The target was a predicted nucleotidyltransferase from Bradyrhizobium, possibly a single domain of it.

Target (residues cited without a prefix): MIDGELAQQLADWAEATNAVAALWLFGSRANGTARADSDHDLALELRPKIKDHDWAFGDFICEGDDWKVQLRDIVRTDVSLVGFRDDLPGKFDPRVDGICLWRREKGTD

Starting antibody Fv (heavy chain H: and light chain L:, each numbered sequentially): VH: QVQLQQWGAGLLKPSETLSLTCAVYGGSFKYVYYSWIRQPPGKGLEWIGEINSSGSTNYNPSLKSRVTISVDTSKNQFSLKLSSVTAADTAVYYCARDPELAVPGFFLNWGQGTLVTVSS VL: DVVMTQSPLSLPVTPGEPASISCRSSQSLLDPNGYNYLDWYLQKPGQSPQLLIYLNSIRASGVPDRFSGSGSGTDFTLKISRVEAEDVGVYYCMQDSGTSATFGQGTKVEIK

Modelled complex:
Amino acid sequence: MIDGELAQQLADWAEATNAVAALWLFGSRANGTARADSDHDLALELRPKIKDHDWAFGDFICEGDDWKVQLRDIVRTDVSLVGFRDDLPGKFDPRVDGICLWRREKGTD
Amino acid sequence: QVQLQQWGAGLLKPSETLSLTCAVYGGSFKYVYYSWIRQPPGKGLEWIGEINSSGSTNYNPSLKSRVTISVDTSKNQFSLKLSSVTAADTAVYYCARDPELAVPGFFLNWGQGTLVTVSS
Amino acid sequence: DVVMTQSPLSLPVTPGEPASISCRSSQSLLDPNGYNYLDWYLQKPGQSPQLLIYLNSIRASGVPDRFSGSGSGTDFTLKISRVEAEDVGVYYCMQDSGTSATFGQGTKVEIK
């Protein structure tokens, strides 16, 4: 369970991080099996490519380690951070049993 | 930056078991697939298999009966065992890592390679 | 089993000129959303392989725009619009079915 102050800090982080279309919680904290010292499994729904430029994947690959440190500073646990796209299905979908914590409003570029 | 460091014995006799280890530095170990890939001298790349942090594996069907890939999450390491080696198993062996993306895999990070020679 | 077939296997090039490498898959690599699960790697002499192109058309970080991937389904092409000396090495296409991965035989690109 994420309290209201923590939820706002995560929302503020996601809004400031331009590559993020939505922030999701998944794993044990989303399905109710977490202990107090469990890590946070966070997923970034990344913004779509612009023509042939997948800038958001590029940002995640280059900046993802720094983002994980920033998120650890917010949640005060270890963080597992995964990127994904709505338009590109993969080996698993963090949204299936996940909780959407924040979503970017359209036209906020 | 994610770095992969690999090690293991480089000289084997026929019928022995190949054993290699790969350590992962600087990246998340969870929700990522790790592979072993080999390259016989002067030849192309062959995928051996993959594992994730929960221990789920997929192996190349042509090697499956002889391959074991395992993971040690406490050390951020994964390993390859290939049993009953012959001279045909002489190759450079690479470990490789997918990015932390929930998309079909591609090998973004590669280890330095380990030449394993099986005496004839 | 998916079989990946590259041509040519040897490609001598002159710097400044275009080059093209073909890759054919025994099964379609196209998914329902229009993505092709086909990657390209370059192995420079004495080095580990490095990713060039993923999902057929997306350049990996730091890959020059002279590299491009095209094609769909079973037939794919890697193009180098203007070859440079640093582009020598062996190029591999690869497919990933989600449970297995298969490389093509490789195309050796060298300066003639």

All structures and effects were computed, and none was measured by experiment.

Predicted binding by the H:p.Tyr33Glu/H:p.Gly105Ser/L:p.Leu55Pro variant trailed far behind that of the starting design, which remained the incumbent. H:Tyr33 in CDR-H1 had rested against Lys91, while the other two positions had only grazed the target. The variant could not be placed reliably, so contacts offered no explanation.

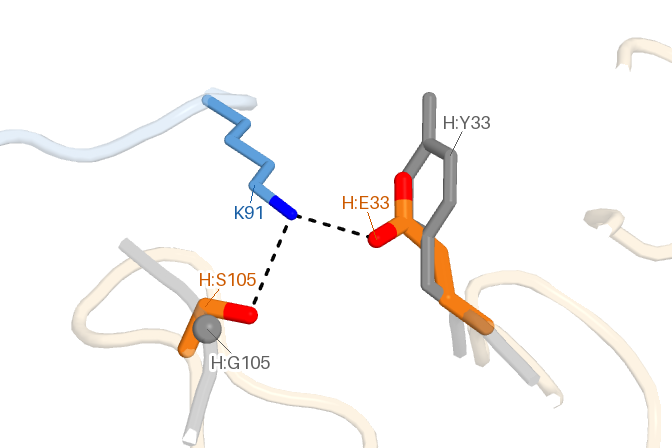
H:p.Tyr33Glu and H:p.Gly105Ser beside Lys91, with old side chains gray, new ones orange and target residues blue. Here and below, any dashes link polar atoms that lie close in one sampled model; the discussion ignores those that don't recur across predictions.

In the next trial, H:p.Val103Asn/L:p.Tyr37Phe raised predicted binding, and both substitutions were carried forward. In CDR-H3, valine had lain against Phe57 and Leu88; asparagine contacted Phe84 and Leu88 and hydrogen-bonded to the backbone of Arg85 and Leu88. A small amide plausibly suited this loop's available backbone groups. In CDR-L1, phenylalanine packed against Leu88 and Pro89, where tyrosine had only brushed Pro89.

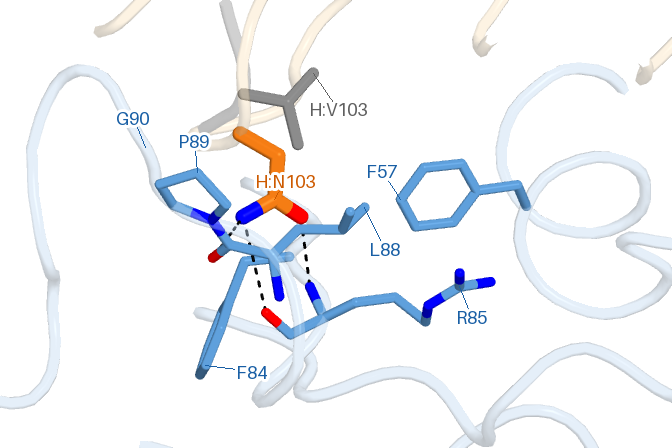
H:p.Val103Asn among Phe57, Phe84, Arg85 and Leu88.

The modelled consequence of H:p.Tyr31Phe/H:p.Asn103His/L:p.Tyr54Arg was greatly weakened binding, and the incumbent stood. No dependable complex emerged. The substitutions removed the hydroxyl of H:Tyr31, which had hydrogen-bonded to Asp41, enlarged the loop-binding asparagine and put a charge near Phe57. Any of these might have been responsible.

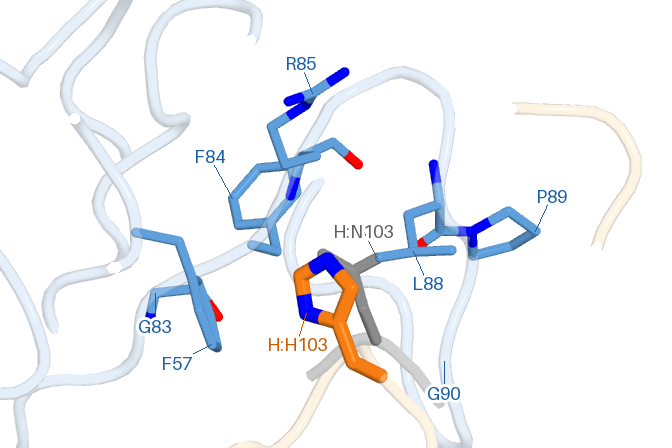
H:p.Asn103His near Phe84, Arg85, Leu88 and Pro89.

Computed binding by the H:p.Tyr33Thr/H:p.Glu100Ile variant fell short of the incumbent's. Threonine scarcely reached Lys91, against which tyrosine had packed. Isoleucine contacted Phe57 and Phe60 but lacked the glutamate's salt bridge to Lys68 and its backbone hydrogen bond with Gly83. Neighbouring H:Leu101 shifted from Phe57 and Phe60 to Val82 and Phe84, suggesting that CDR-H3 had been unseated.

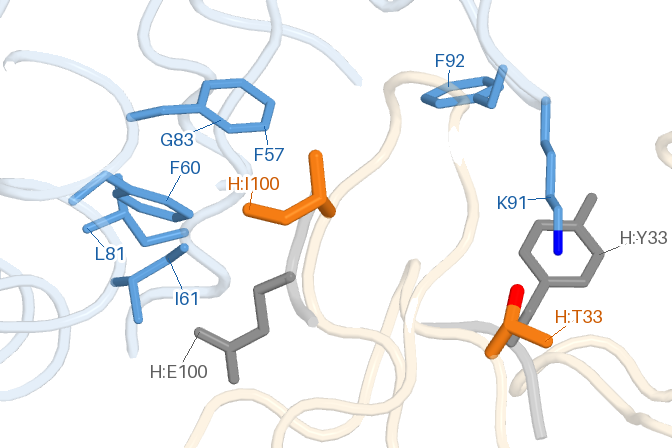
H:p.Glu100Ile and H:p.Tyr33Thr with Phe57, Phe60, Gly83 and Lys91.

Introducing H:p.Asn103Trp/L:p.Asp31Trp/L:p.Ser57Glu sharply lowered expected binding, and the variant was discarded. L:Asp31 had lightly touched Asp87 and Pro89, and L:Ser57 had made no lasting contact. Two indoles may have crowded the loop held by H:Asn103, but without a credible model this remained conjecture.

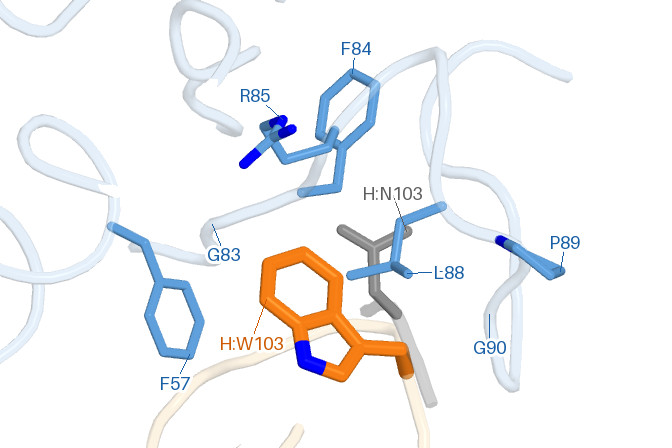
H:p.Asn103Trp beside Phe57, Phe84, Arg85 and Leu88.

The predicted consequence of H:p.Tyr31Trp/H:p.Gly105Leu/L:p.Phe37Tyr was roughly preserved binding, which left the incumbent in place. Tryptophan kept the tyrosine's hydrogen bond to Asp41 and its packing with Phe26, Val82 and Phe92, losing only Ser80, so another aromatic donor appeared acceptable. Leucine reached Phe57, whereas glycine had skimmed Lys91, and L:Tyr37 kept Pro89 but relinquished Leu88. Gains and losses may have cancelled.

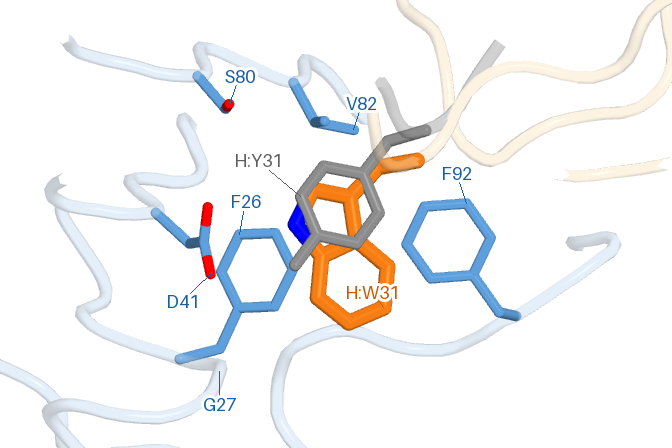
H:p.Tyr31Trp among Phe26, Asp41, Ser80, Val82 and Phe92.

Modelled binding by the H:p.Glu100Pro/H:p.Pro104Leu/L:p.Ile58Asn variant far surpassed that of the incumbent, which it replaced. Proline gave up the Lys68 salt bridge but removed a negative charge near Asp65 and, unlike the earlier isoleucine, retained the backbone bond with Gly83 alongside the Phe60 contact. Position H:104 moved from the edge of Leu88 onto Phe57, while L:Asn58 in CDR-L2 loosened the isoleucine's contact with Asp54. H:Phe106, H:Leu108 and L:Tyr54 all gained Ile61. Fuller coverage of this hydrophobic helical face probably helped, although no single substitution could be credited.

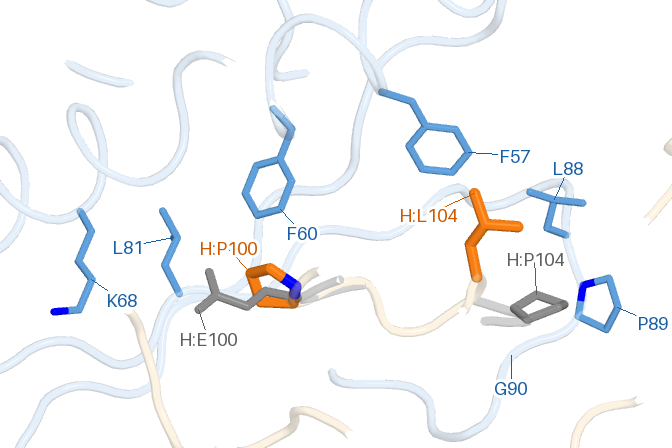
H:p.Glu100Pro and H:p.Pro104Leu with Phe57, Phe60, Lys68 and Leu88.

On its own, H:p.Gly105Asn raised computed binding and was retained. Glycine had made no persistent contact, whereas asparagine lay against Lys91 and hydrogen-bonded to it, as suits an amide beside a lysine. The light chain also gained hydrogen bonds from L:Tyr54 to the Gly58 backbone and from L:Asn58 to Asp54, and L:Leu55 met Phe57, so part of the benefit may have been indirect.

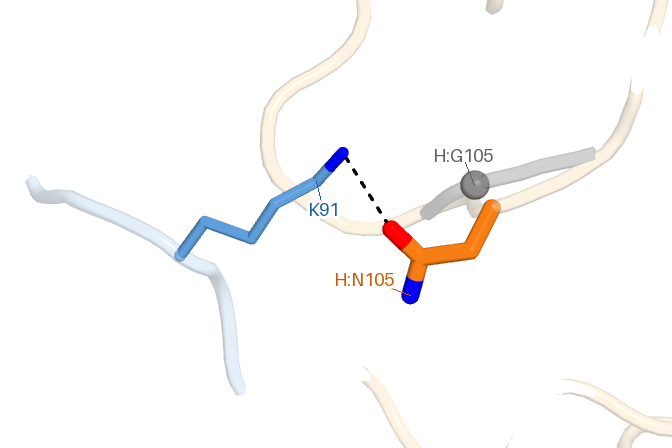
H:p.Gly105Asn beside Lys91.

The expected consequence of H:p.Gly27Ile/L:p.Phe37His/L:p.Ser61Gly was much weaker binding, and the incumbent was kept. Isoleucine pressed against Asp65 and Lys68, which glycine had merely skirted, placing a hydrophobic group among charges. Histidine largely lost the phenylalanine's packing with Leu88, L:Gly61 lost a marginal contact with Cys62, and the bond from L:Tyr54 to Gly58 disappeared. These costs apparently outweighed new CDR-H1 contacts with Lys68.

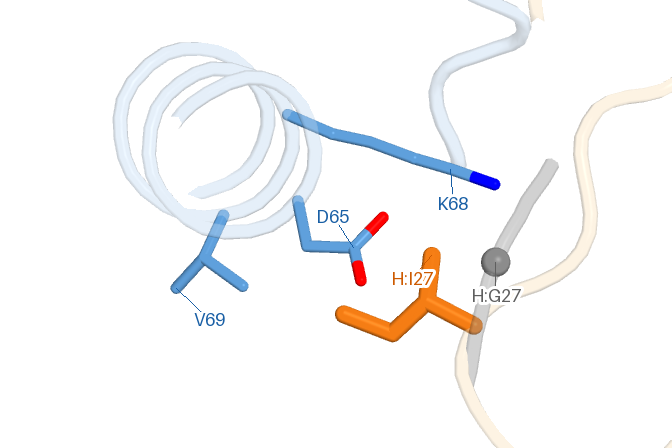
H:p.Gly27Ile near Asp65, Lys68 and Val69.

Predicted binding by the H:p.Tyr33Arg/L:p.Tyr54Val variant trailed that of the incumbent. Neither new residue held a contact. Arginine, perhaps repelled by Lys91, abandoned the tyrosine's packing there. At framework position L:54, valine seemed too short to reach Ile61 and had no hydroxyl for the Gly58 backbone.

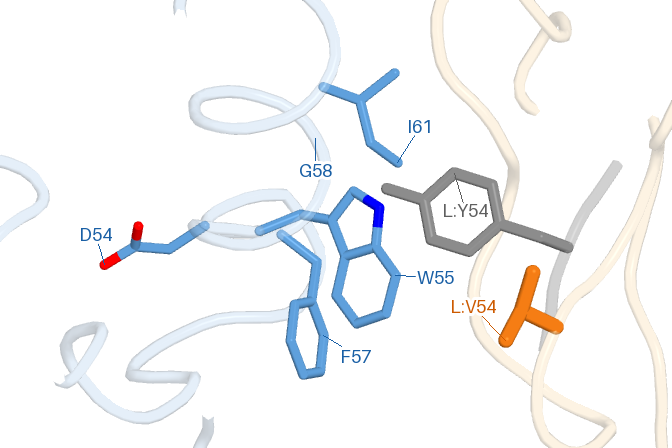
L:p.Tyr54Val facing Phe57, Gly58 and Ile61.

Next, H:p.Asp98Ile/L:p.Tyr35Asp/L:p.Ala60Leu raised modelled binding, and the variant became the incumbent. L:Asp35 in CDR-L1 replaced the tyrosine's hydrogen bonds to Arg85 and Asp87 with salt bridges to Lys49 and Arg85, while still contacting Leu88. L:Leu60 reached Ile61, which alanine had not. H:Ile98 forfeited the aspartate's salt bridge to Lys91, a loss that the charge pairing and added packing may have outweighed.

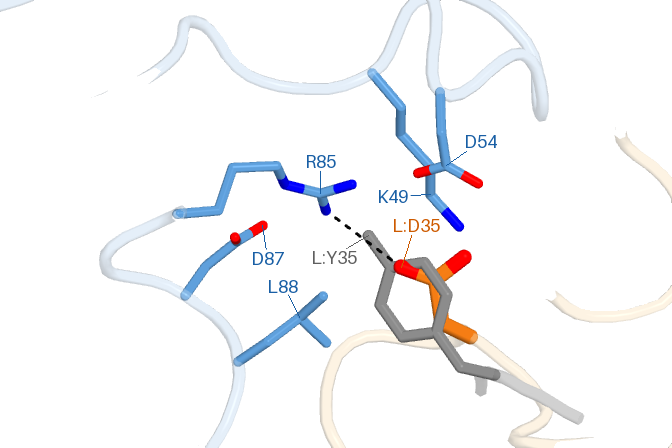
L:p.Tyr35Asp among Lys49, Arg85, Asp87 and Leu88.

The computed consequence of H:p.Leu104Pro/L:p.Asp31Asn/L:p.Asn58Ile was severely weakened binding, so none was adopted. Proline still touched Phe57, and L:Asn31 traded Leu88 for Pro89 and a bond to the Asp87 backbone. Isoleucine lost the asparagine's bond to the Asp54 backbone and lay among charged Lys49, Asp52 and Asp54, probably a poor setting for it. CDR-H3 also shed contacts with Phe57, Ile61 and Val82.

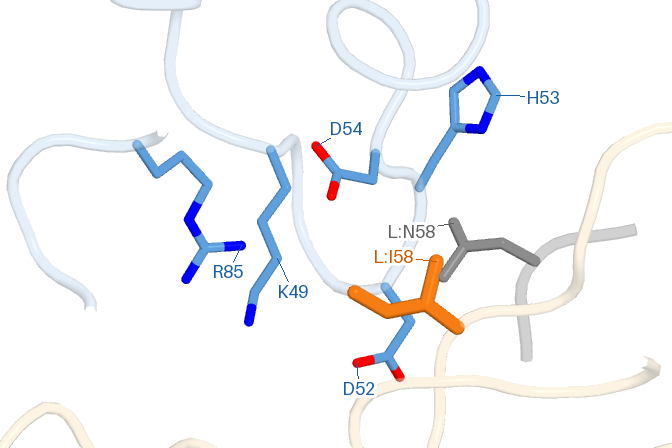
L:p.Asn58Ile beside Lys49, Asp52 and Asp54.

Expected binding by the H:p.Phe106Ser/L:p.Asn33Gly variant fell below the incumbent's. Serine lost the phenylalanine's packing with Ile61, and glycine, which only grazed Lys49, lost the asparagine's packing and backbone bond at Asp87. Both truncations plausibly contributed.

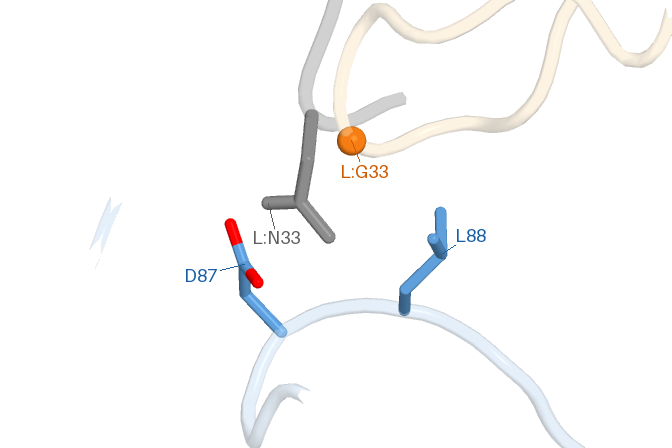
L:p.Asn33Gly near Asp87 and Leu88.

The single substitution H:p.Asn103Asp greatly lowered predicted binding and was rejected. Asparagine had packed with Phe57, Phe84 and Leu88 and hydrogen-bonded to the backbone of Arg85, Leu88 and Pro89; aspartate barely reached Leu88 and Gly90. Because the two are similar in size, the likely causes were the lost amide donor and a charge placed among hydrophobic side chains and backbone carbonyls.

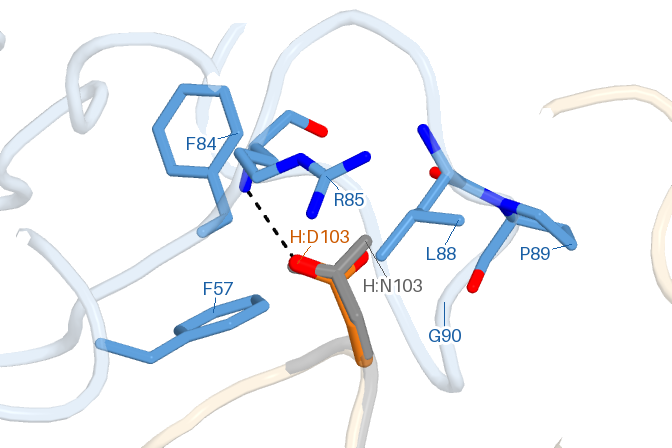
H:p.Asn103Asp with Phe57, Phe84, Arg85, Leu88 and Pro89.

The best design overall therefore carried H:p.Asp98Ile/H:p.Glu100Pro/H:p.Val103Asn/H:p.Pro104Leu/H:p.Gly105Asn/L:p.Tyr35Asp/L:p.Tyr37Phe/L:p.Ile58Asn/L:p.Ala60Leu. Its interface was modelled with confidence, and its predicted binding far exceeded that of the starting design.

Final sequence: VH: QVQLQQWGAGLLKPSETLSLTCAVYGGSFKYVYYSWIRQPPGKGLEWIGEINSSGSTNYNPSLKSRVTISVDTSKNQFSLKLSSVTAADTAVYYCARIPPLANLNFFLNWGQGTLVTVSS VL: DVVMTQSPLSLPVTPGEPASISCRSSQSLLDPNGDNFLDWYLQKPGQSPQLLIYLNSNRLSGVPDRFSGSGSGTDFTLKISRVEAEDVGVYYCMQDSGTSATFGQGTKVEIK

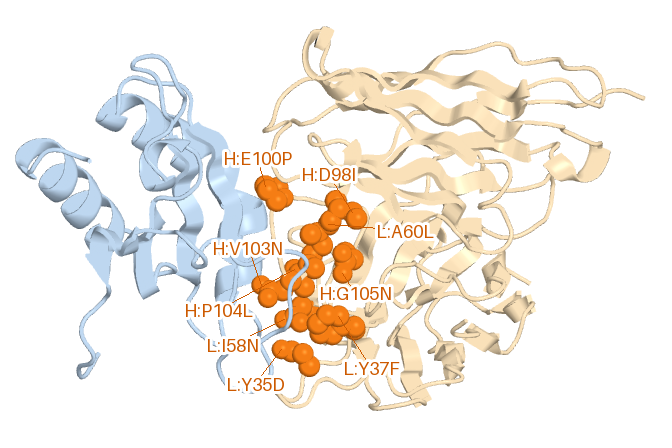
The final complex, with the target pale blue, the binder pale orange and side chains differing from the start as orange spheres.

Taken together, the predictions favored hydrophobic coverage of helical Phe57, Phe60 and Ile61 by H:Pro100, H:Leu101, H:Leu104, H:Phe106, L:Tyr54 and L:Leu60, with CDR-H3 keeping its backbone bonds to Gly83. Along the loop from Arg85 to Lys91 they favored small neutral amides, most clearly at H:103 and H:105, where single substitutions isolated the effect. Evidence from combined substitutions or retained contacts supported aromatic packing at H:33 and L:37, an aromatic donor at H:31 and a lysine at H:30 facing Asp41, amides at L:33 and L:58, and an acid at L:35 between Lys49 and Arg85. The clearest thing to avoid was a negative charge at H:103. More tentatively, the predictions disfavored bulky rings there, isoleucine against the charged rim at H:27 or L:58, and replacement of the aromatics at H:33, H:106 and L:54 by small or charged residues.